The binder covers two patches on a bacterial HTH TetR-type domain-containing protein. One is a helix running into a short loop, rich in aromatic and positively charged side chains. The other, mostly helical, mixes aspartates with small nonpolar groups.

Target sequence: MRLFRGNYDTVGSVMKADPSGLDKAPGAGRPRDPRIDSAILSATAELLVQTGYSNISLAAVAERAGTTKSALYRRWSSKAELVHEAAFPTAPTALEAPAGDIAADMRMMIEATRDVFTTPVVRAALPGLVADMTADPALNARVMSRFADLFTAVRVRLREAVDRGEAHRDVDPDRLIELIGGATMLRMLLRPEEELDDAWVEQTTAIVVHGVRR

Starting design, a 92-residue minibinder: SSPAENEEEIVELKDELWELKEEFKKIVRAGGKGAKEQYEKVSKLLDAFKAKLEELFEEEDSDDIEDLKEFVRQGIERVEELMEKIEELIAQ

Backbone model:
């Protein structure tokens, strides 16, 4: 059944303050230059792979990026925020696969998750980011907010599979998100020498499909 | 002071802020040991940021000075957030 979305969207959009924030920023600092941001993120990613999370030097990041610590500090408020954005340079967005089949959808989600987490940058960053997120709820919330569109897409696709009669209506999409992400992260954190190969994807998909399929 | 000198002074304050954030993570992992001492360091840093902001308000308005004010305001917000976290840790 369709989520009760349309009417709240219309009211929410009307209630959102139209760009009064634009009026209050005539003396604000310079707009963010995306090219400087990209240079800093690329330098951070390279240094993560070369030196590891604990050893990242902000001076070295600025130097490699061809910029200053001032520019870096204007854009990020913590090492963890910088590293997270460098590790996931594009916020994950909706999966666009046209499958319409629960097993194909689950495989795509598991493959996409595996592919994101096995990049050299994410491998280098993840243990330190997890440790920092557990110590800092505000950081955790900010990191999770970057995945909000992806999580929404997962919820929508699961709901559609339920509506088609392919998935149990009792399946909680939040638990599904946690299982897929958690299984991937656990392998990376606790078994870094084991590959997250296609065989792992197949076995994980089979387990997940058995859990969600009617 | 020149805009460049002001900016360098703010960068030094930001260096200290980021170092204190790293120290805070160690304090959390040690069960809060050293939290009161860190509170004192962070409180002094807040005073330094606020003093810098007051100094910039005494300068003639310009795009450069307004940019530096915002740079300092962001630092104040981050220091206040860190102080709240330390207070919560001490209260435990």
């Amino acid at each position: 059944m369709r989520l009760f979305r349309g009417n709240y969207d219309t009211v929410g959009s009307v209630m959102k303050a139209d760009p009064s924030g634009l009026d209050k920023a005539p003396g604000a600092g310079r707009p963010r230059d995306p090219r400087i941001d990209s240079a800093i993120l690329s330098a951070t990613a390279e240094l993560l792979v070369q030196t590891g999370y604990s050893n990242i030097s902000l001076a070295a990041v600025a130097e490699r990026a061809g910029t200053t610590k001032s520019a870096l500090y204007r854009r990020w408020s913590s090492k963890a925020e910088l590293v997270h954005e460098a590790a996931f340079p594009t916020a994950p967005t909706a999966l666009e696969a046209p499958a319409g089949d629960i097993a194909a959808d689950m495989r795509m989600m598991i493959e996409a998750t595996r592919d994101v987490f096995t990049t050299p940058v994410v491998r280098a960053a993840l243990p330190g980011l997890v440790a920092d997120m557990t110590a800092d709820p505000a950081l955790n919330a900010r990191v999770m907010s970057r995945f909000a569109d992806l999580f929404t897409a997962v919820r929508v696709r699961l709901r559609e599979a339920v509506d088609r009669g392919e998935a149990h209506r009792d399946v909680d999409p939040d638990r599904l998100i946690e299982l897929i992400g958690g299984a991937t992260m656990l392998r990376m954190l606790l078994r870094p020498e084991e590959e997250l190969d296609d065989a792992w994807v197949e076995q994980t998909t089979a387990i997940v499909v058995h859990g969600v399929r009617r | 002071s020149s805009p460049a000198e002001n900016e360098e002074e703010i960068v030094e304050l930001k260096d200290e802020l980021w170092e204190l954030k790293e120290e805070f993570k160690k304090i959390v992992r040690a069960g809060g040991k050293g939290a009161k001492e860190q509170y004192e360091k962070v409180s002094k840093l807040l005073d330094a940021f606020k003093a810098k902001l007051e100094e910039l308000f005494e300068e003639e308005d310009s795009d450069d000075i307004e940019d530096l004010k915002e740079f300092v305001r962001q630092g104040i917000e981050r220091v206040e957030e860190l102080m709240e976290k330390i207070e919560e840790l001490i209260a435990q």

The structures and binding effects described here may be reasonable, but all are computed and none is measured.

The binder meets the target through helix 1 (contacts from E7 to R29) and helix 3 (D67 to K85). Both reach the first patch, around the target's K69 to K79, and the second, around its D132 and D136. Mutations always refer to the binder, and each mutant is compared with the parent, the best design so far.

## Mutant 1

What does K21Q/E22D/F71Q do? In helix 1, K21 hydrogen-bonds to the backbone of target S77, and E22 grazes target K79. In helix 3, F71 rests against target S70, Y73 and R74.

Result: The calculation strongly disfavors this mutant and cannot place it reliably. Trading a broad aromatic face for a polar amide is a plausible cause, though the three mutations cannot be separated.

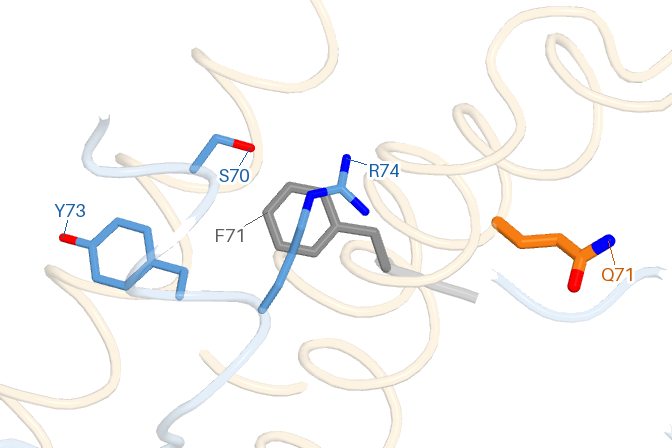
F71Q overlaid on the parent's pose by target S70, Y73 and R74, with the old side chain gray, the new one orange and target residues blue. In every panel, a dashed line is a polar contact in that particular model; the discussion ignores those that don't recur across predictions.

## Mutant 2

How does E7D/D15L/D67W fare? E7 hydrogen-bonds to target S70 and forms a salt bridge with target R74, as D67 also does. D15, in helix 1, pairs with target K69 and hydrogen-bonds to target Y73.

Result: It is expected to be a much weaker binder, with no dependable pose. Leucine and tryptophan remove two negative charges facing a positive patch, which may explain the loss.

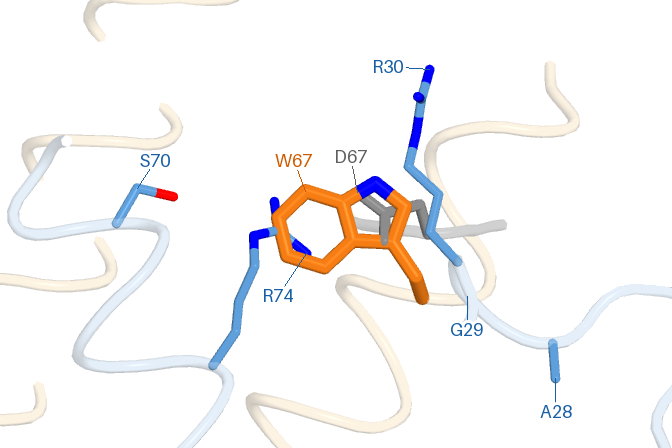
D67W overlaid on the parent's pose, near target A28, R30, S70 and R74.

## Mutant 3

Now take E7M/R29L/Q74K. E7 holds target S70 and R74, R29 forms a salt bridge with target D132, and Q74, in helix 3, only brushes target R74. What follows?

Result: The mutant is heavily disfavored, and its position is uncertain. Methionine and leucine cannot form salt bridges, so helix 1 probably loses an anchor at each end of its contact surface.

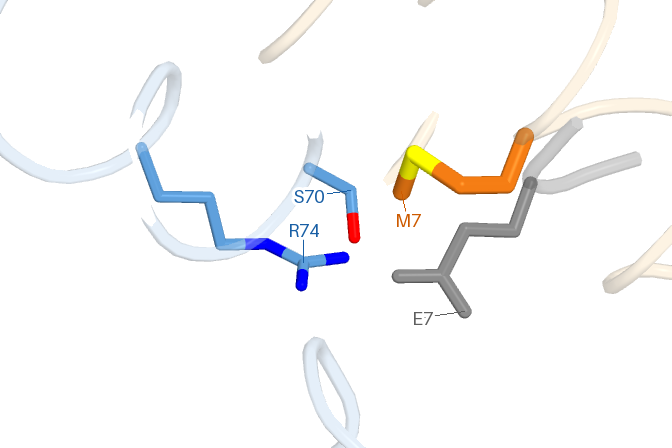
E7M beside target S70 and R74.

## Mutant 4

K14, in helix 1, lies against the ring of target Y73, while E22 makes marginal contact with target K79. What should we expect of K14D/E22L?

Result: A much weaker binder is expected, and no trustworthy pose emerges. Aspartate lacks the long carbon chain that lysine can lay against a ring, and leucine removes an acid near a target lysine. Either could matter.

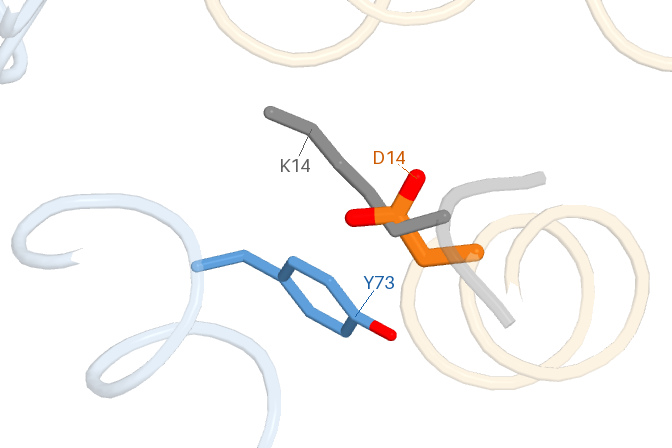
K14D next to target Y73.

## Mutant 5

Where does W18L/D67S/F71D lead? W18, midway along helix 1, nestles among target L58, L72, Y73 and the stretch from W76 to K79. D67 pairs with target R74, and F71 covers target S70, Y73 and R74.

Result: The calculation disfavors it by a wide margin and settles on no clear arrangement. Two large rings and a salt bridge go at once, likely removing much of the hold on the first patch.

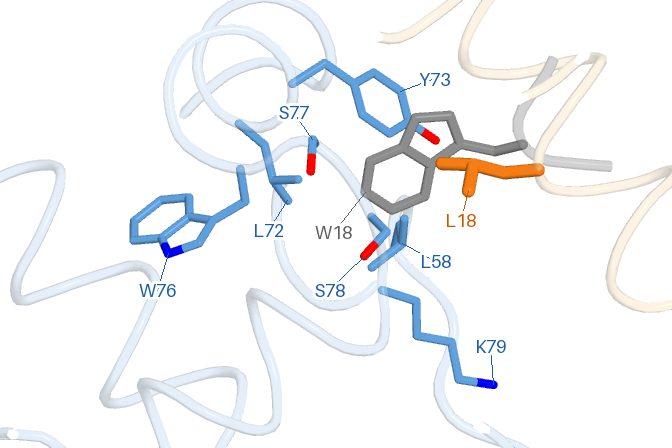
W18L among target L58, L72, Y73 and W76 to K79.

## Mutant 6

What about E7K/E66L/F71W? E7 and F71 both contact target S70 and R74, and F71 also meets target Y73. E66, in helix 3, skims target A28.

Result: This is expected to be a far weaker binder, with no reliable placement. Lysine at 7 would repel the arginine that glutamate attracts, and the larger tryptophan may also fit poorly.

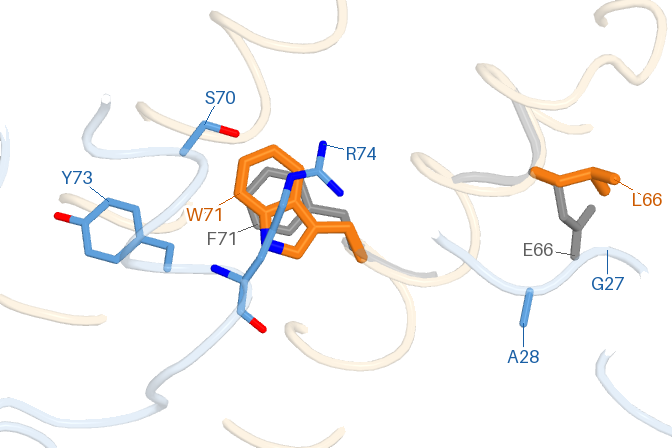
F71W and E66L overlaid on the parent's pose, with target G27, A28, S70, Y73 and R74.

## Mutant 7

Consider E7N/K14R/Q74E. E7 bonds to target S70 and R74, K14 leans on target Y73, and Q74 sits at the edge of target R74. Which way does the prediction move?

Result: The mutant is sharply disfavored, and its pose is unresolved. Asparagine can hydrogen-bond but has no charge for target R74. That is one candidate cause, though the other mutations may contribute.

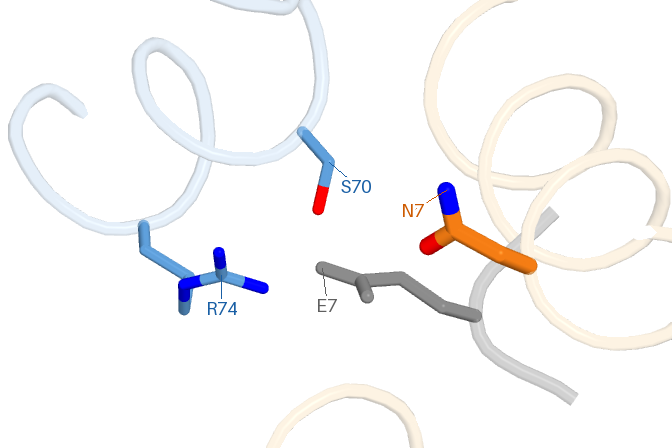
E7N with target S70 and R74.

## Mutant 8

How does the interface respond to E22Y/F71H? E22 lightly touches target K79, and F71 sits against target S70, Y73 and R74.

Result: The expectation is a much weaker binder, which cannot be positioned with confidence. Histidine is smaller and more polar than phenylalanine and may cover this surface less well. The bulky tyrosine at 22 could also be responsible.

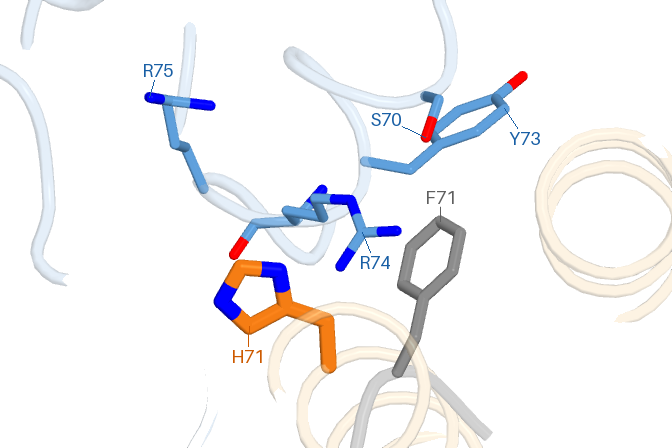
F71H overlaid on the parent's pose, near target S70, Y73, R74 and R75.

## Mutant 9

K14 rests on target Y73, and K25, farther along helix 1, lies against target D132 in a salt bridge. What comes of K14M/K25H?

Result: The mutant is expected to be a stronger binder and becomes the parent. M14 keeps the contact with target Y73. H25 hydrogen-bonds to target D132 and D136 and lies against both and A135. The pose shifts, adding hydrogen bonds from W18 to the backbone of target S77 and from binder R78 to that of target Y73 and W76. Methionine may suit the ring by being long and uncharged, while histidine spans two acids, but neither can be credited alone.

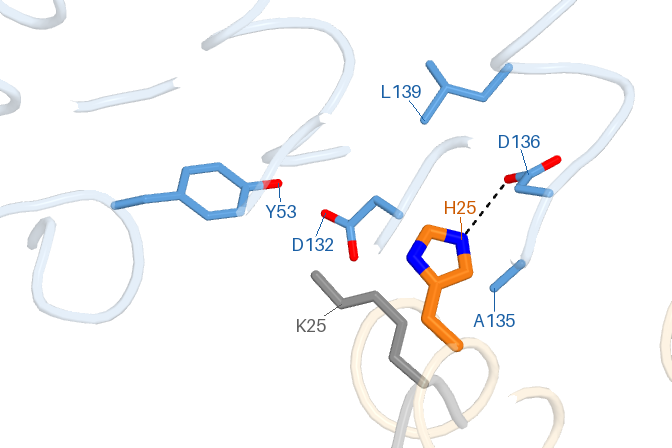
K25H with target D132, A135, D136 and L139.

## Mutant 10

In the new parent, E7 still holds target S70 and R74, and E22 forms a salt bridge with target K79. What is the effect of E7D/E22Q?

Result: The calculation rates it about even, so the parent stays. In a shifted pose, D7 keeps the hydrogen bond and salt bridge, while Q22 only grazes target Y53, K79 and A80. The shorter acid seems sufficient, which suggests E7D was not the main problem in mutant 2. The charge at 22 looks dispensable.

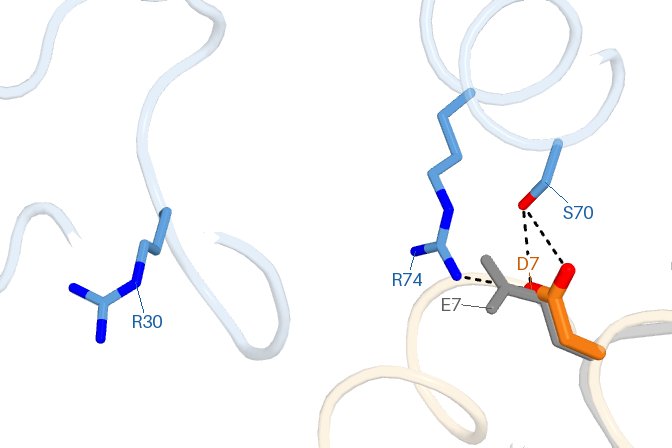
E7D near target R30, S70 and R74.

## Mutant 11

What happens with V11W/H25Y/L68T? Binder V11, in helix 1, fits against target K69, S70 and Y73. H25 spans target D132 and D136, and L68, in helix 3, hardly reaches target R74.

Result: It is strongly disfavored by the calculation. The pose shifts, W11 touches only target S70, and E7 loses both its partners. Y25 retains its packing and the hydrogen bond to target D136, while T68 makes no lasting contact. Tryptophan is probably too large for the valine's place and pries this end of helix 1 away.

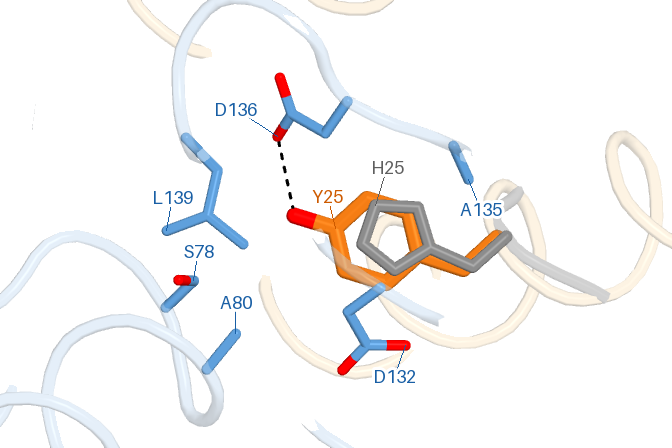
H25Y with the parent laid onto the new pose, beside target D132, A135, D136 and L139.

## Mutant 12

H25 hydrogen-bonds to target D132 and D136. Binder R78, in helix 3, bonds to the backbone of target Y73 and W76 and touches target S77. How does H25T/R78Q compare?

Result: It is expected to bind about as well as the parent, which is kept. T25 touches target D132 and A135, and Q78 touches target S77, both without the old hydrogen bonds. As the pose shifts, R29 loses its salt bridge, but binder Q74 gains a hydrogen bond to the backbone of target Y73 and lies against target R74. These gains may offset the losses.

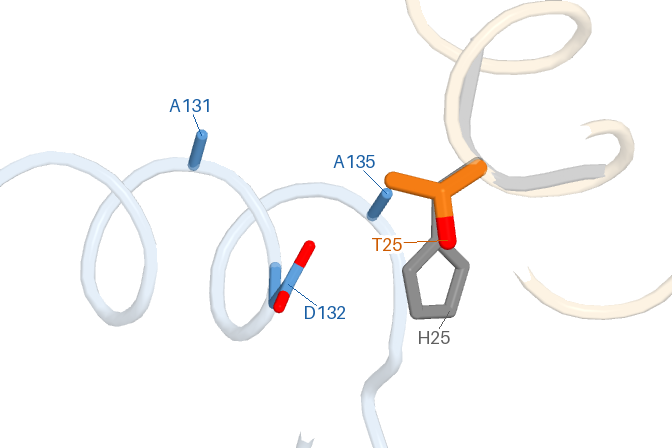
H25T with the parent laid onto the new pose, near target A131, D132 and A135.

## Mutant 13

What do we get from E7D/K21Q/Q74K? E7 engages target S70 and R74, K21 bonds to the backbone of target S77, and binder Q74 now bonds to the backbone of target R74.

Result: The calculation favors this mutant, and it becomes the parent. D7 keeps both polar links, and Q21 keeps its hydrogen bond while adding contact with target S78. Binder K74 bonds to the backbone of target Y73, R74 and W76, as binder R78 gives up its backbone bonds. K85 also settles against target D136.

Lysine's amino group plausibly suits the carbonyl oxygens exposed where the target helix ends, though its share of the gain is not isolated. All three mutations appeared earlier in disfavored mutants, so a poor combination does not condemn each member.

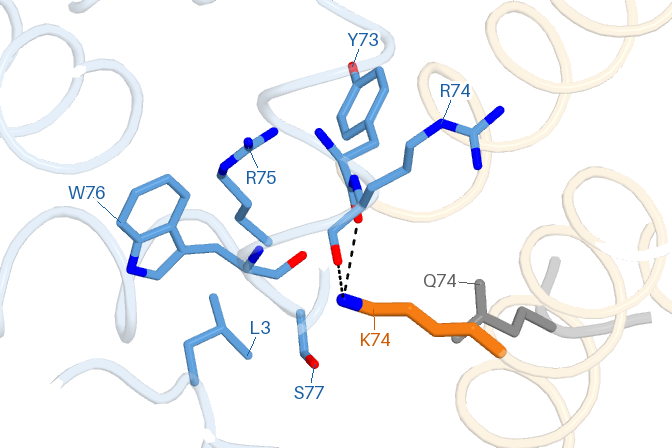
Q74K with target Y73, R74, R75, W76 and S77.

## Mutant 14

D67E/E70I/R78K lies wholly in helix 3. D67 pairs with target R74, binder E70 skims target A28, and binder R78 touches target S77. What is the forecast?

Result: A far weaker binder is expected, in a different pose. E67 merely grazes target F4, K78 lands on target V11, and I70 has no stable partner. The salt bridge at 67 may need aspartate's exact reach, or isoleucine at 70 may be disruptive. The contacts do not say which.

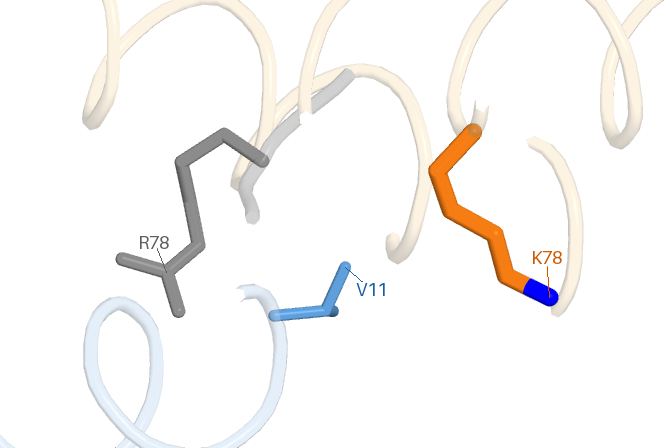
R78K with the parent laid onto the new pose, beside target V11.

## Mutant 15

And what of E70Q/R78K? Binder E70 is again just within reach of target A28, and binder R78 rests on target S77.

Result: The mutant is neither favored nor disfavored, and the parent stands. Q70 makes no lasting contact. K78 still touches target S77, though it sits near the like charge of target R142. Since lysine is tolerated here, D67E or E70I more likely explains mutant 14.

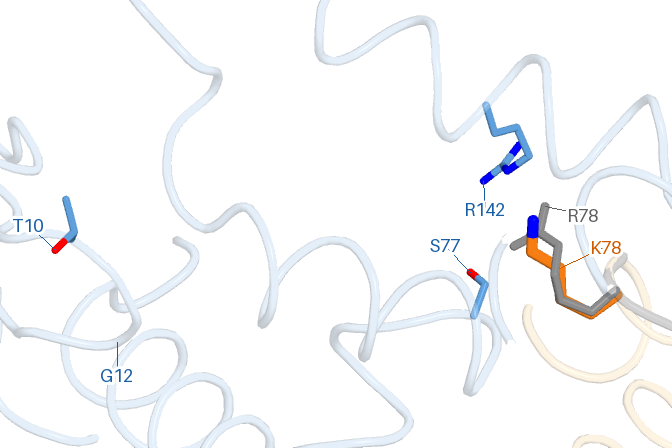
R78K near target S77 and R142.

## What the target wants

The best design is mutant 13, which carries E7D/K14M/K21Q/K25H/Q74K relative to the start. It is expected to be a much stronger binder than the starting design, and its interface is predicted with confidence.

Final sequence: SSPAENDEEIVELMDELWELQEEFHKIVRAGGKGAKEQYEKVSKLLDAFKAKLEELFEEEDSDDIEDLKEFVRKGIERVEELMEKIEELIAQ

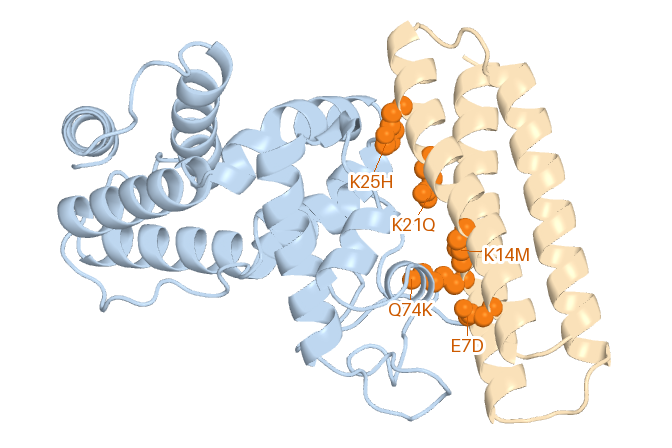
The final complex, with the target pale blue, the binder pale orange and the side chains that differ from the start as orange spheres.

At the first patch, the predictions favor a nonpolar center of binder W18, F71, a compact V11 and M14, all touching target Y73. Around it they favor acids: aspartate or glutamate at 7 and aspartate at 67 for target R74, and D15 for target K69. Binder Q21 and K74 supply hydrogen bonds to the target's backbone.

At the second patch, the favored design offers H25, R29 and K85 to target D132 and D136, V28 to target A135, and E81 to target R142. Binder positions 22, 25, 70 and 78 accept some polar substitutions with little predicted change.

The predictions argue against removing or reversing the charge at 7, adding bulk at 11, placing an acid at 14, and replacing D15, W18, D67 or F71. Each of these changes came with others, so the warnings are inferences, best supported at 7, 67 and 71, where several different replacements point the same way.